Student: The target is bacterial NADH-quinone oxidoreductase subunit C: MDLDSIVNRVKGSFPGSLLQASVSRGEIMLHLRSEDILPVCRFLHNDSQLAFDYLVDLFGVDFHPRDPRFQVVYHLRSLKTKERLWLKVSLPAQAPRVASLTPVWKAADWLEREAFDMFGITFEGHPDLRRILLPPDWQGYPLRKDYPLRG

The starting nanobody, numbered sequentially along its chain, is: QVQLQESGGGSVQAGGSLKLSCAASGRTSSINTMGWFRQAPGQDREFVATIDSDGFPIYADSVKGRFTISRDNAKNTGYLQMNSLKPEDTAVYYCAASDRDLVVTADNFDYWGQGTQVTVSS

In silico complex, binder last:
Amino acid sequence: MDLDSIVNRVKGSFPGSLLQASVSRGEIMLHLRSEDILPVCRFLHNDSQLAFDYLVDLFGVDFHPRDPRFQVVYHLRSLKTKERLWLKVSLPAQAPRVASLTPVWKAADWLEREAFDMFGITFEGHPDLRRILLPPDWQGYPLRKDYPLRG
Amino acid sequence: QVQLQESGGGSVQAGGSLKLSCAASGRTSSINTMGWFRQAPGQDREFVATIDSDGFPIYADSVKGRFTISRDNAKNTGYLQMNSLKPEDTAVYYCAASDRDLVVTADNFDYWGQGTQVTVSS
């Protein structure tokens, strides 16, 4: 499956969900509606020709003071096809939330907890969304651009 | 069976703008994707942008936010609006067309224009 076929399958299967796409160094980034991330990821994982069975990375980004403020970025790979694919969704500053991908990849469990811990992005349907790097009673989200530095 | 003719190239100072056009003639009903590639001296041909039959665009990261691809299906013409031009954008720009939808890979384009020079001076 080449890059042209990947983009065509996503656009064809999820009309209106693909907001933008871009290409860098032979890899493609798909900007999706945040509401559609879970069904698109299920499709990418389960389709026998795409077979994106490896979640390489998942992380938050803070674009403060831009609106929408937050993004979640996903790096996928297919072990079958050797293709790589990047996805991103944009989230608002107020109550940033997006569906958990734990139903699709087990690796999403820890990666989503890290993004929650650092940015305060919540992952709806995550089985145990709690801090993983910081203590449970820590105040605030230290990778947010408006997080105060101590001292 | 499809001929592509670029126009609108030229010289401009950094920060300036140009608009390229690509007029298609012949069996234009077979065109589903129109695109732009560029080639600087001594470099491989580089993807710039494509637009599918629905008007959905894909851009290279290097031009995203500065360039806008569009098409007028009634005129069988594609356009590339290039803003905030940089010296690195200097290249021969090629229009391309494919009977496949949503193409980004050069090898999947069936028809090519002759190219138009864009020169951006600092």

All structures and binding changes here come from computational prediction rather than measurement.

The first trial swaps the binder's F56Y. What happens?

Tutor: Predicted binding is much weaker. The binder's Phe56, in CDR2, packs against the target's Lys11, Leu18, Leu19 and Gln20, and with tyrosine there is no reliable bound pose. Only a hydroxyl is added, which suggests this site has little room for it or cannot satisfy a buried polar group. The starting design remains the incumbent.

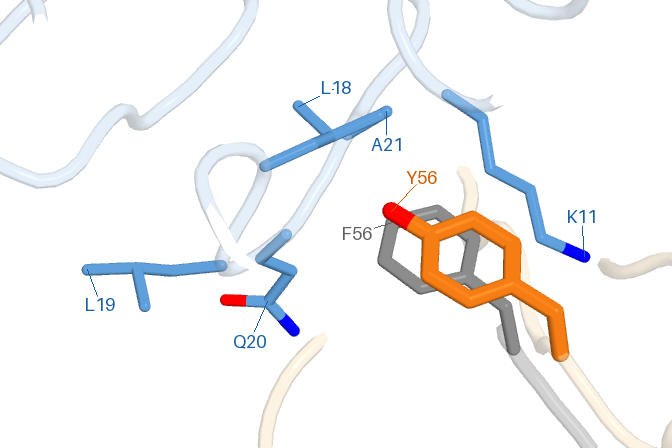
F56Y near the target's Lys11 and Leu18 to Ala21, with the old side chain gray, the new one orange and target residues blue. Here and below, any dashes link polar atoms that lie close in one sampled model; the text follows the consensus of the predictions, so the two can differ.

Student: What about D52E, I58M, Y59K and T105K together?

Tutor: They make predicted binding far weaker. In the incumbent, Asp52 forms a salt bridge with the target's Lys11, Ile58 rests on its Ala21, Tyr59 hydrogen-bonds backbone to backbone with its Val23, and Thr105 hydrogen-bonds to its Asp4. The variant has no dependable placement, and any of the swaps could be responsible.

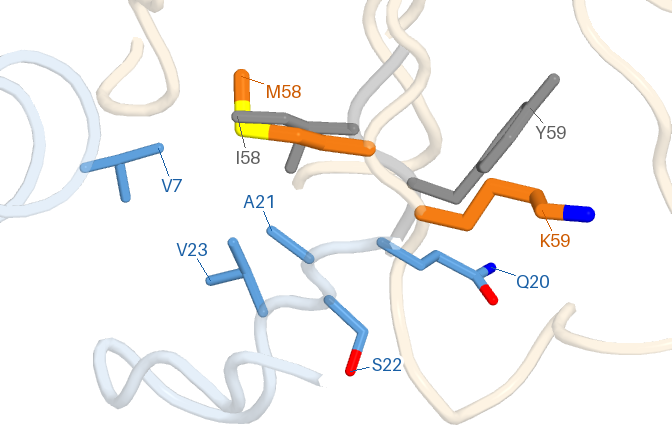
I58M and Y59K beside the target's Val7 and Gln20 to Val23.

Student: And I58M on its own?

Tutor: Again, predicted binding is much weaker. Ile58 in CDR2 sits against Ala21 on a target strand, and methionine leaves the docking uncertain. Both side chains are hydrophobic, so isoleucine's compact, branched shape probably matters. This swap alone could account for the previous result.

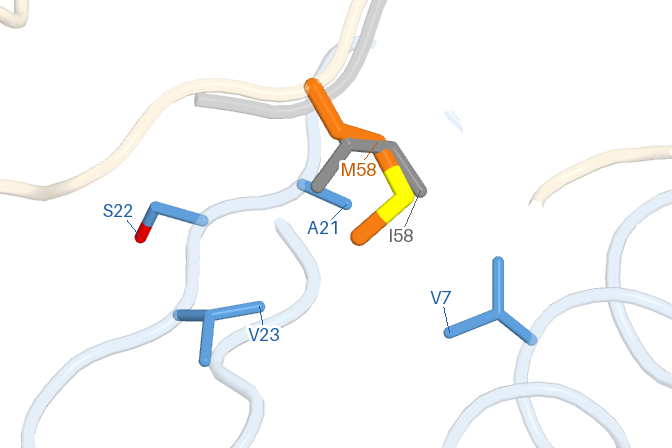
I58M with the target's Val7, Ala21, Ser22 and Val23.

Student: How do F56N, I58L, D101H and L102V fare?

Tutor: Predicted binding is weaker by a wide margin. Both CDR2 packing residues change, along with CDR3's Asp101 and Leu102, whose backbones hydrogen-bond to the target's Asn8. Leu102 also lies against Val7, Asn8 and Lys11 on that target helix. No convincing complex emerges to show which change matters most.

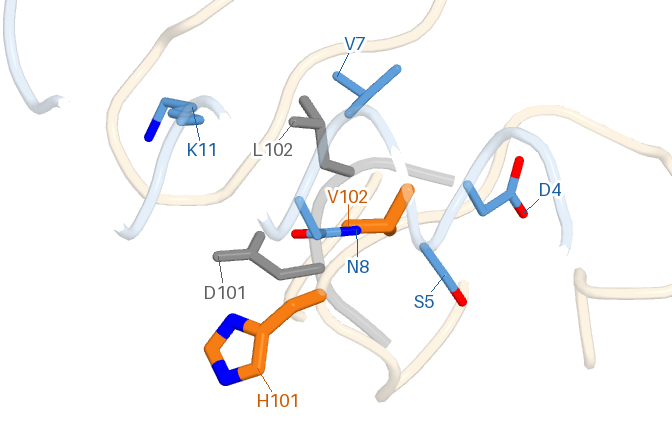
L102V and D101H overlaid on the earlier pose, by the target's Asp4, Val7, Asn8 and Lys11.

Student: Next come S53R, D101L, L102N and D107G.

Tutor: Predicted binding is stronger, and this becomes the incumbent. The binder's positions 53 and 107 have no persistent target contact before or after. Leu101 only grazes the target's Asn8, and Asn102 keeps just the packing on its Val7. Meanwhile, the binder's Ile58 gains contact with that Val7, and its Val103 with the target's Asp4. The loops may settle better, perhaps helped by removing two negative charges from a CDR3 that faces an acidic patch, but no single swap can take the credit.

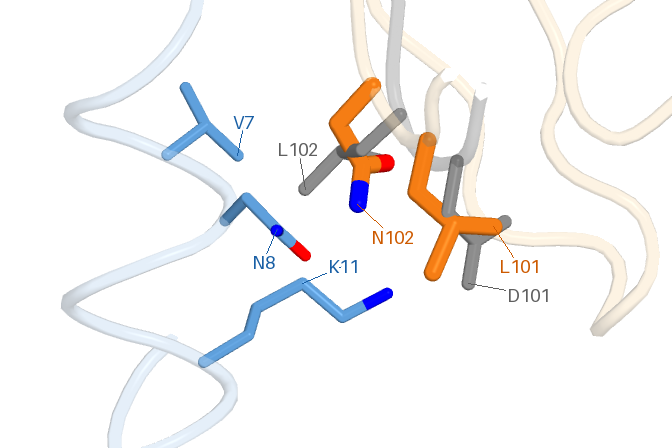
L102N and D101L beside the target's Val7, Asn8 and Lys11.

Student: From that incumbent, what do D52E, F56T, L101T and T105E do?

Tutor: They leave predicted binding far weaker. The binder's Asp52, paired with the target's Lys11, grows longer, its Phe56 ring disappears, and its Leu101 near the target's Asn8 turns polar. Glutamate also replaces a hydrogen-bond partner of the target's Asp4, where like charges could repel. Without a trustworthy pose, these effects cannot be separated.

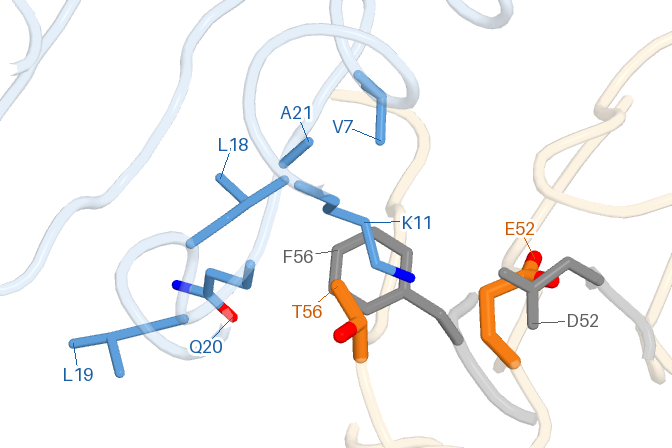
F56T and D52E near the target's Val7, Lys11 and Leu18 to Ala21.

Student: What about F56Q alone?

Tutor: Much weaker predicted binding follows. The incumbent's Phe56 touches the target's Lys11, Leu18, Gln20 and Ala21, spanning helix, loop and strand. With glutamine, the binder finds no definite position. A flexible, polar amide probably cannot replace a flat ring against those carbon-rich surfaces.

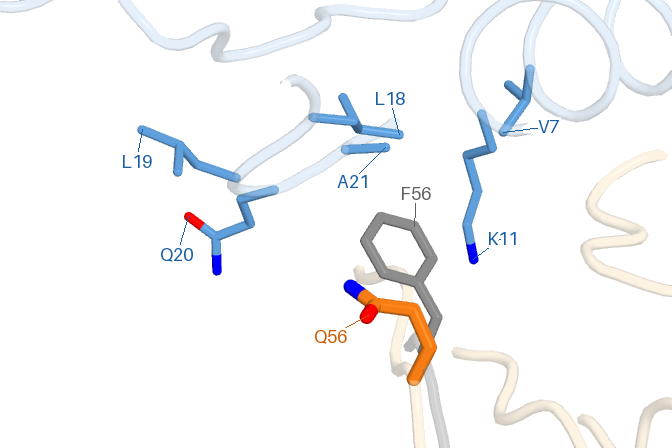
F56Q among the target's Val7, Lys11 and Leu18 to Ala21.

Student: And F56K with Y59F?

Tutor: Predicted binding is far weaker, with no reliable pose. The binder's Tyr59 meets the target's Val23 through its backbone, which phenylalanine could also do. I therefore suspect Lys56, which removes the ring and brings positive charge toward the target's Lys11, though neither swap is isolated.

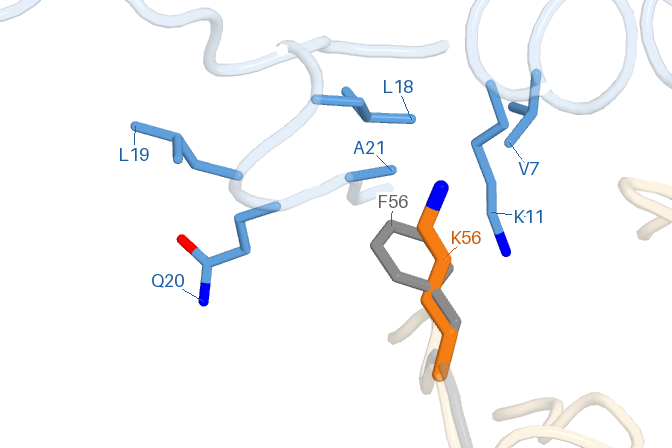
F56K overlaid on the earlier pose, near the target's Lys11 and Leu18 to Ala21.

Student: How does F56W with I58V turn out?

Tutor: This pair also gives much weaker predicted binding, and the docking becomes uncertain. Tryptophan enlarges the binder's ring at 56, while valine shortens Ile58, which in the incumbent packs on the target's Val7, Ala21 and Ser22. Both positions stay hydrophobic, so the fit appears to depend on size and shape too.

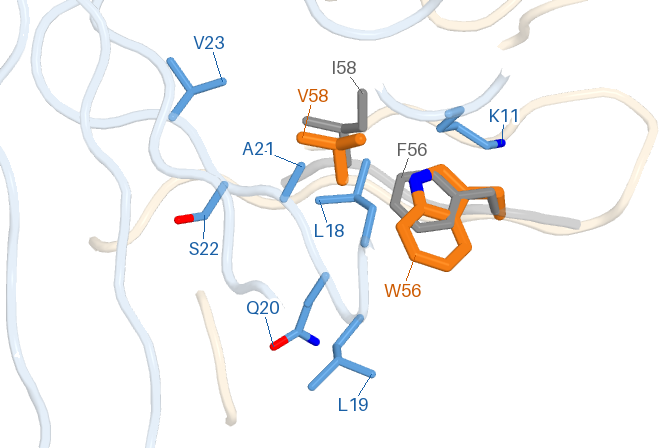
F56W and I58V along the target's Lys11 and Leu18 to Val23.

Student: The next trial is R100Y and T105Y.

Tutor: Predicted binding comes out far weaker. In the incumbent's CDR3, Arg100 forms a salt bridge with the target's Asp2 and a hydrogen bond with its Ser5, while Thr105 bonds to its Asp4 through both backbone and side chain. No credible complex remains. Tyrosine cannot supply arginine's charge, and may be too bulky in threonine's place.

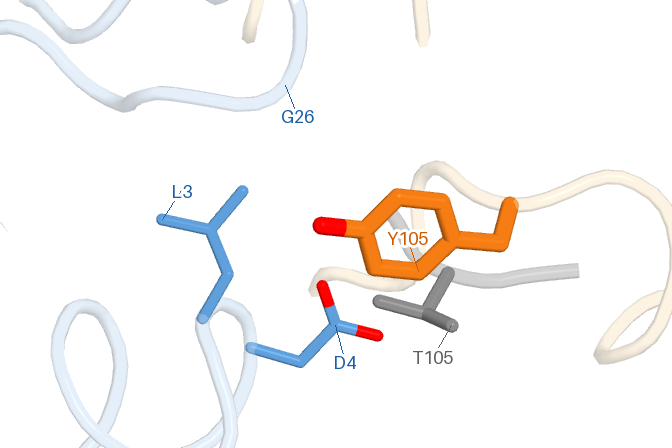
T105Y near the target's Leu3, Asp4 and Gly26.

Student: What comes of I58F and N102Y?

Tutor: Predicted binding is much weaker, and the binder has no settled placement. Its Ile58 and Asn102 both touch the target's Val7, approaching from different loops. Two aromatic rings may crowd that shared space, although either might be enough.

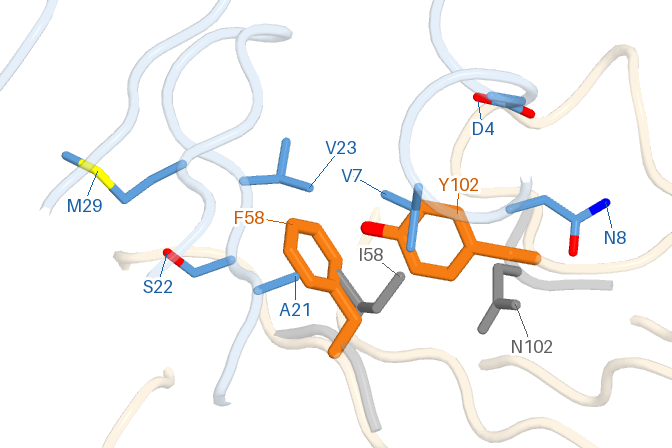
N102Y and I58F overlaid on the earlier pose, around the target's Val7, Asn8 and Ala21 to Val23.

Student: And R100N with V104R?

Tutor: Together they make predicted binding far weaker. The binder loses the charge that pairs with the target's Asp2. Its Val104, which has a backbone bond to the target's Asp4 and packs on Val23, becomes long and charged beside a hydrophobic surface. Either could explain why no clear pose appears.

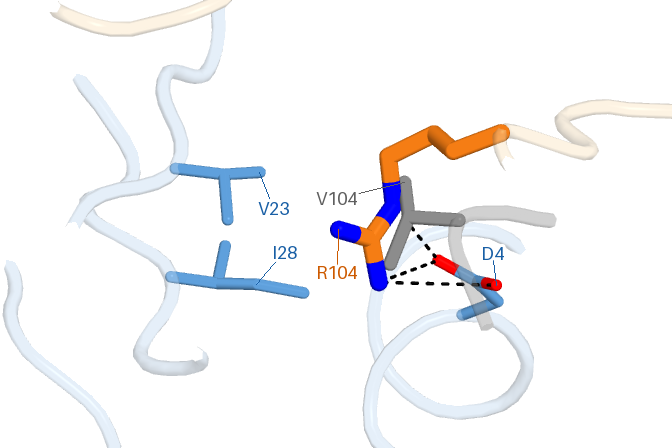
V104R beside the target's Asp4, Val23 and Ile28.

Student: What do D52T, F56L, Y59E and L101N give?

Tutor: Much weaker predicted binding, without a dependable pose. The binder gives up Asp52's bridge to the target's Lys11 and the Phe56 ring, gains a charge at 59 by the target's Val23, and changes its light contact with the target's Asn8. Leucine may cover too little of the ring's site, but the other swaps obscure that.

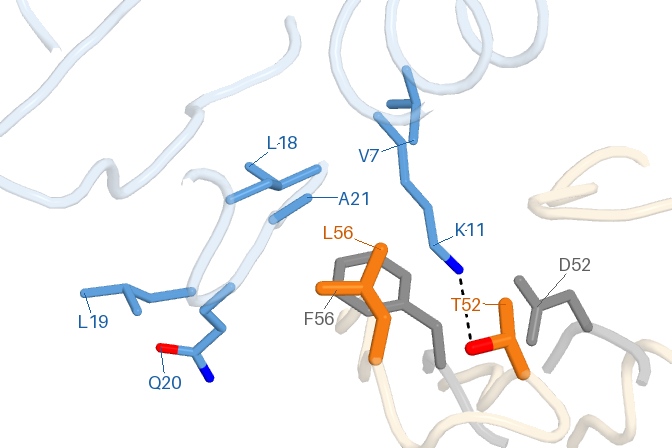
F56L and D52T near the target's Val7, Lys11 and Leu18 to Ala21.

Student: Now take F56G, Y59P, N102A and V104I.

Tutor: Predicted binding is again far weaker, with the docking unresolved. Glycine strips away the binder's ring, and proline lacks the backbone NH that position 59 could offer the target's Val23. Those look more disruptive than the changes at 102 and 104, by the target's Val7 and Val23, but that is an inference.

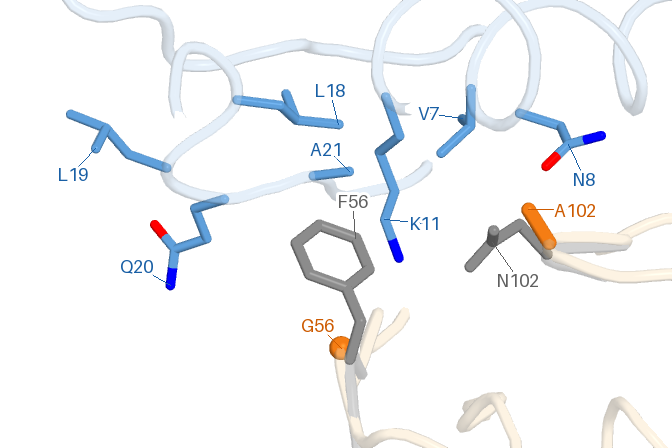
N102A and F56G overlaid on the earlier pose, by the target's Val7, Asn8, Lys11 and Leu18 to Ala21.

Student: How about Y59T, R100H, N102E and N108R?

Tutor: Predicted binding is substantially weaker, and no reliable complex forms. In the incumbent, these positions meet the target's Val23, Asp2, Val7 and Asp4, respectively. Mostly neutral histidine is a poor substitute in a salt bridge, glutamate brings charge toward a valine, and arginine may overshoot Asn108's hydrogen bond. Their contributions remain entangled.

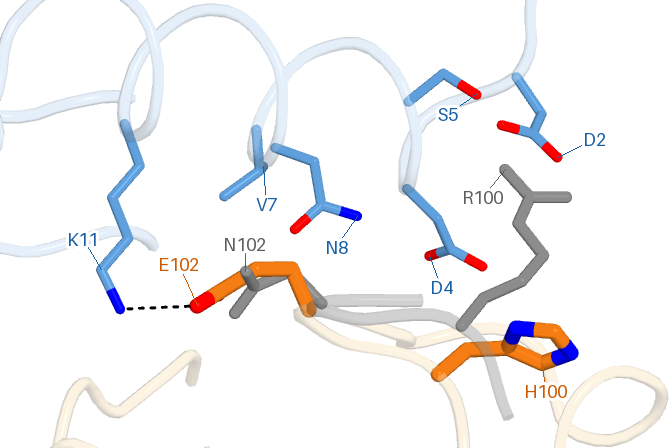
N102E and R100H near the target's Asp2, Asp4, Ser5, Val7, Asn8 and Lys11.

Student: What happens with D52G and P57T?

Tutor: Predicted binding is stronger, and both swaps enter the incumbent. The binder's Gly52 makes no lasting target contact, so the salt bridge from 52 to the target's Lys11 is gone. Thr57 merely brushes the target's Ala21, as proline did. These contacts don't explain the gain. CDR2 may sit more comfortably, and its Asp54 is still available to pair with that lysine.

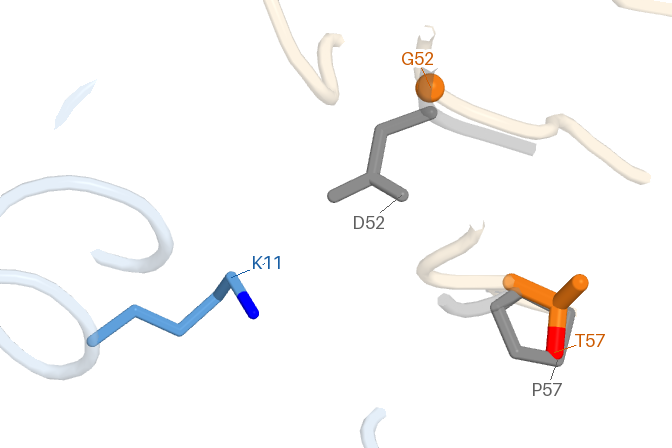
P57T and D52G with the target's Lys11.

Student: And V104Y on that incumbent?

Tutor: Predicted binding is much stronger, so this swap is kept. Like valine, the binder's Tyr104 makes a backbone hydrogen bond to the target's Asp4 and packs on its Val23 and Ile28, but it also packs on Asp4 itself. The binder's Asn108 gains packing on that aspartate too, while its Ile58 loses touch with the target's Val7. The larger ring probably fills the space between the target's helix and strands more completely.

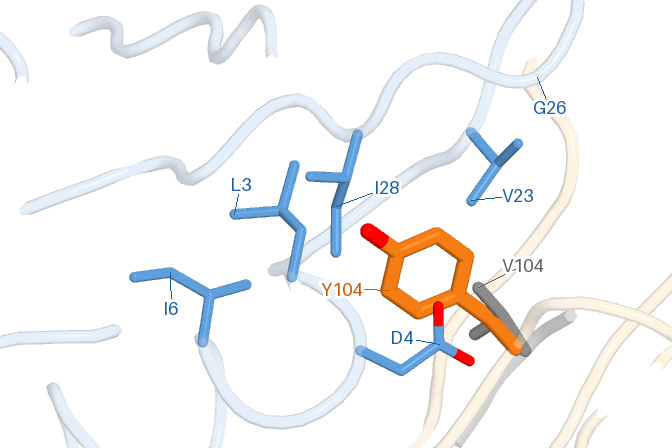
V104Y among the target's Leu3, Asp4, Ile6, Val23, Gly26 and Ile28.

Student: Which design is best overall?

Tutor: That one, carrying D52G, S53R, P57T, D101L, L102N, V104Y and D107G. Its predicted binding is far stronger than the starting design's, and its interface is confidently modelled.

Its sequence is: QVQLQESGGGSVQAGGSLKLSCAASGRTSSINTMGWFRQAPGQDREFVATIGRDGFTIYADSVKGRFTISRDNAKNTGYLQMNSLKPEDTAVYYCAASDRLNVYTAGNFDYWGQGTQVTVSS

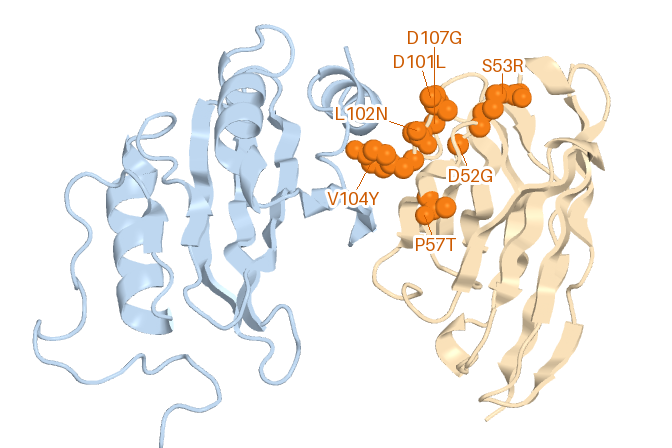
The whole final complex, with the target pale blue, the binder pale orange and side chains that differ from the start as orange spheres.

Student: So what does this target want from a binder?

Tutor: The predictions favor gripping its N-terminal helix and neighboring strand together. In CDR2, they favor phenylalanine at 56, against the target's Val7, Lys11, Leu18, Gln20 and Ala21, and isoleucine at 58, against Ala21 and Ser22. The binder's Asp54 supplies the negative charge for the target's Lys11, while the aspartate at 52 is dispensable, at least alongside Thr57. The target's Val23 takes backbone hydrogen bonds from the binder's Tyr59 and framework Asp61, plus packing from framework Phe47.

In CDR3, the favored design offers positively charged Arg100 to the target's Asp2, the Leu101 backbone and Asn102 to its Asn8, and small polar Thr105 and Asn108 to its Asp4. The clearest single gain is tyrosine at 104, covering the target's Asp4, Val23 and Ile28.

The predictions argue most directly against polar replacements for the binder's Phe56, even tyrosine, and methionine at 58. Other changes at those positions, losing Arg100, or placing bulk or charge at 105 also look unfavorable, though that evidence comes only from combined swaps.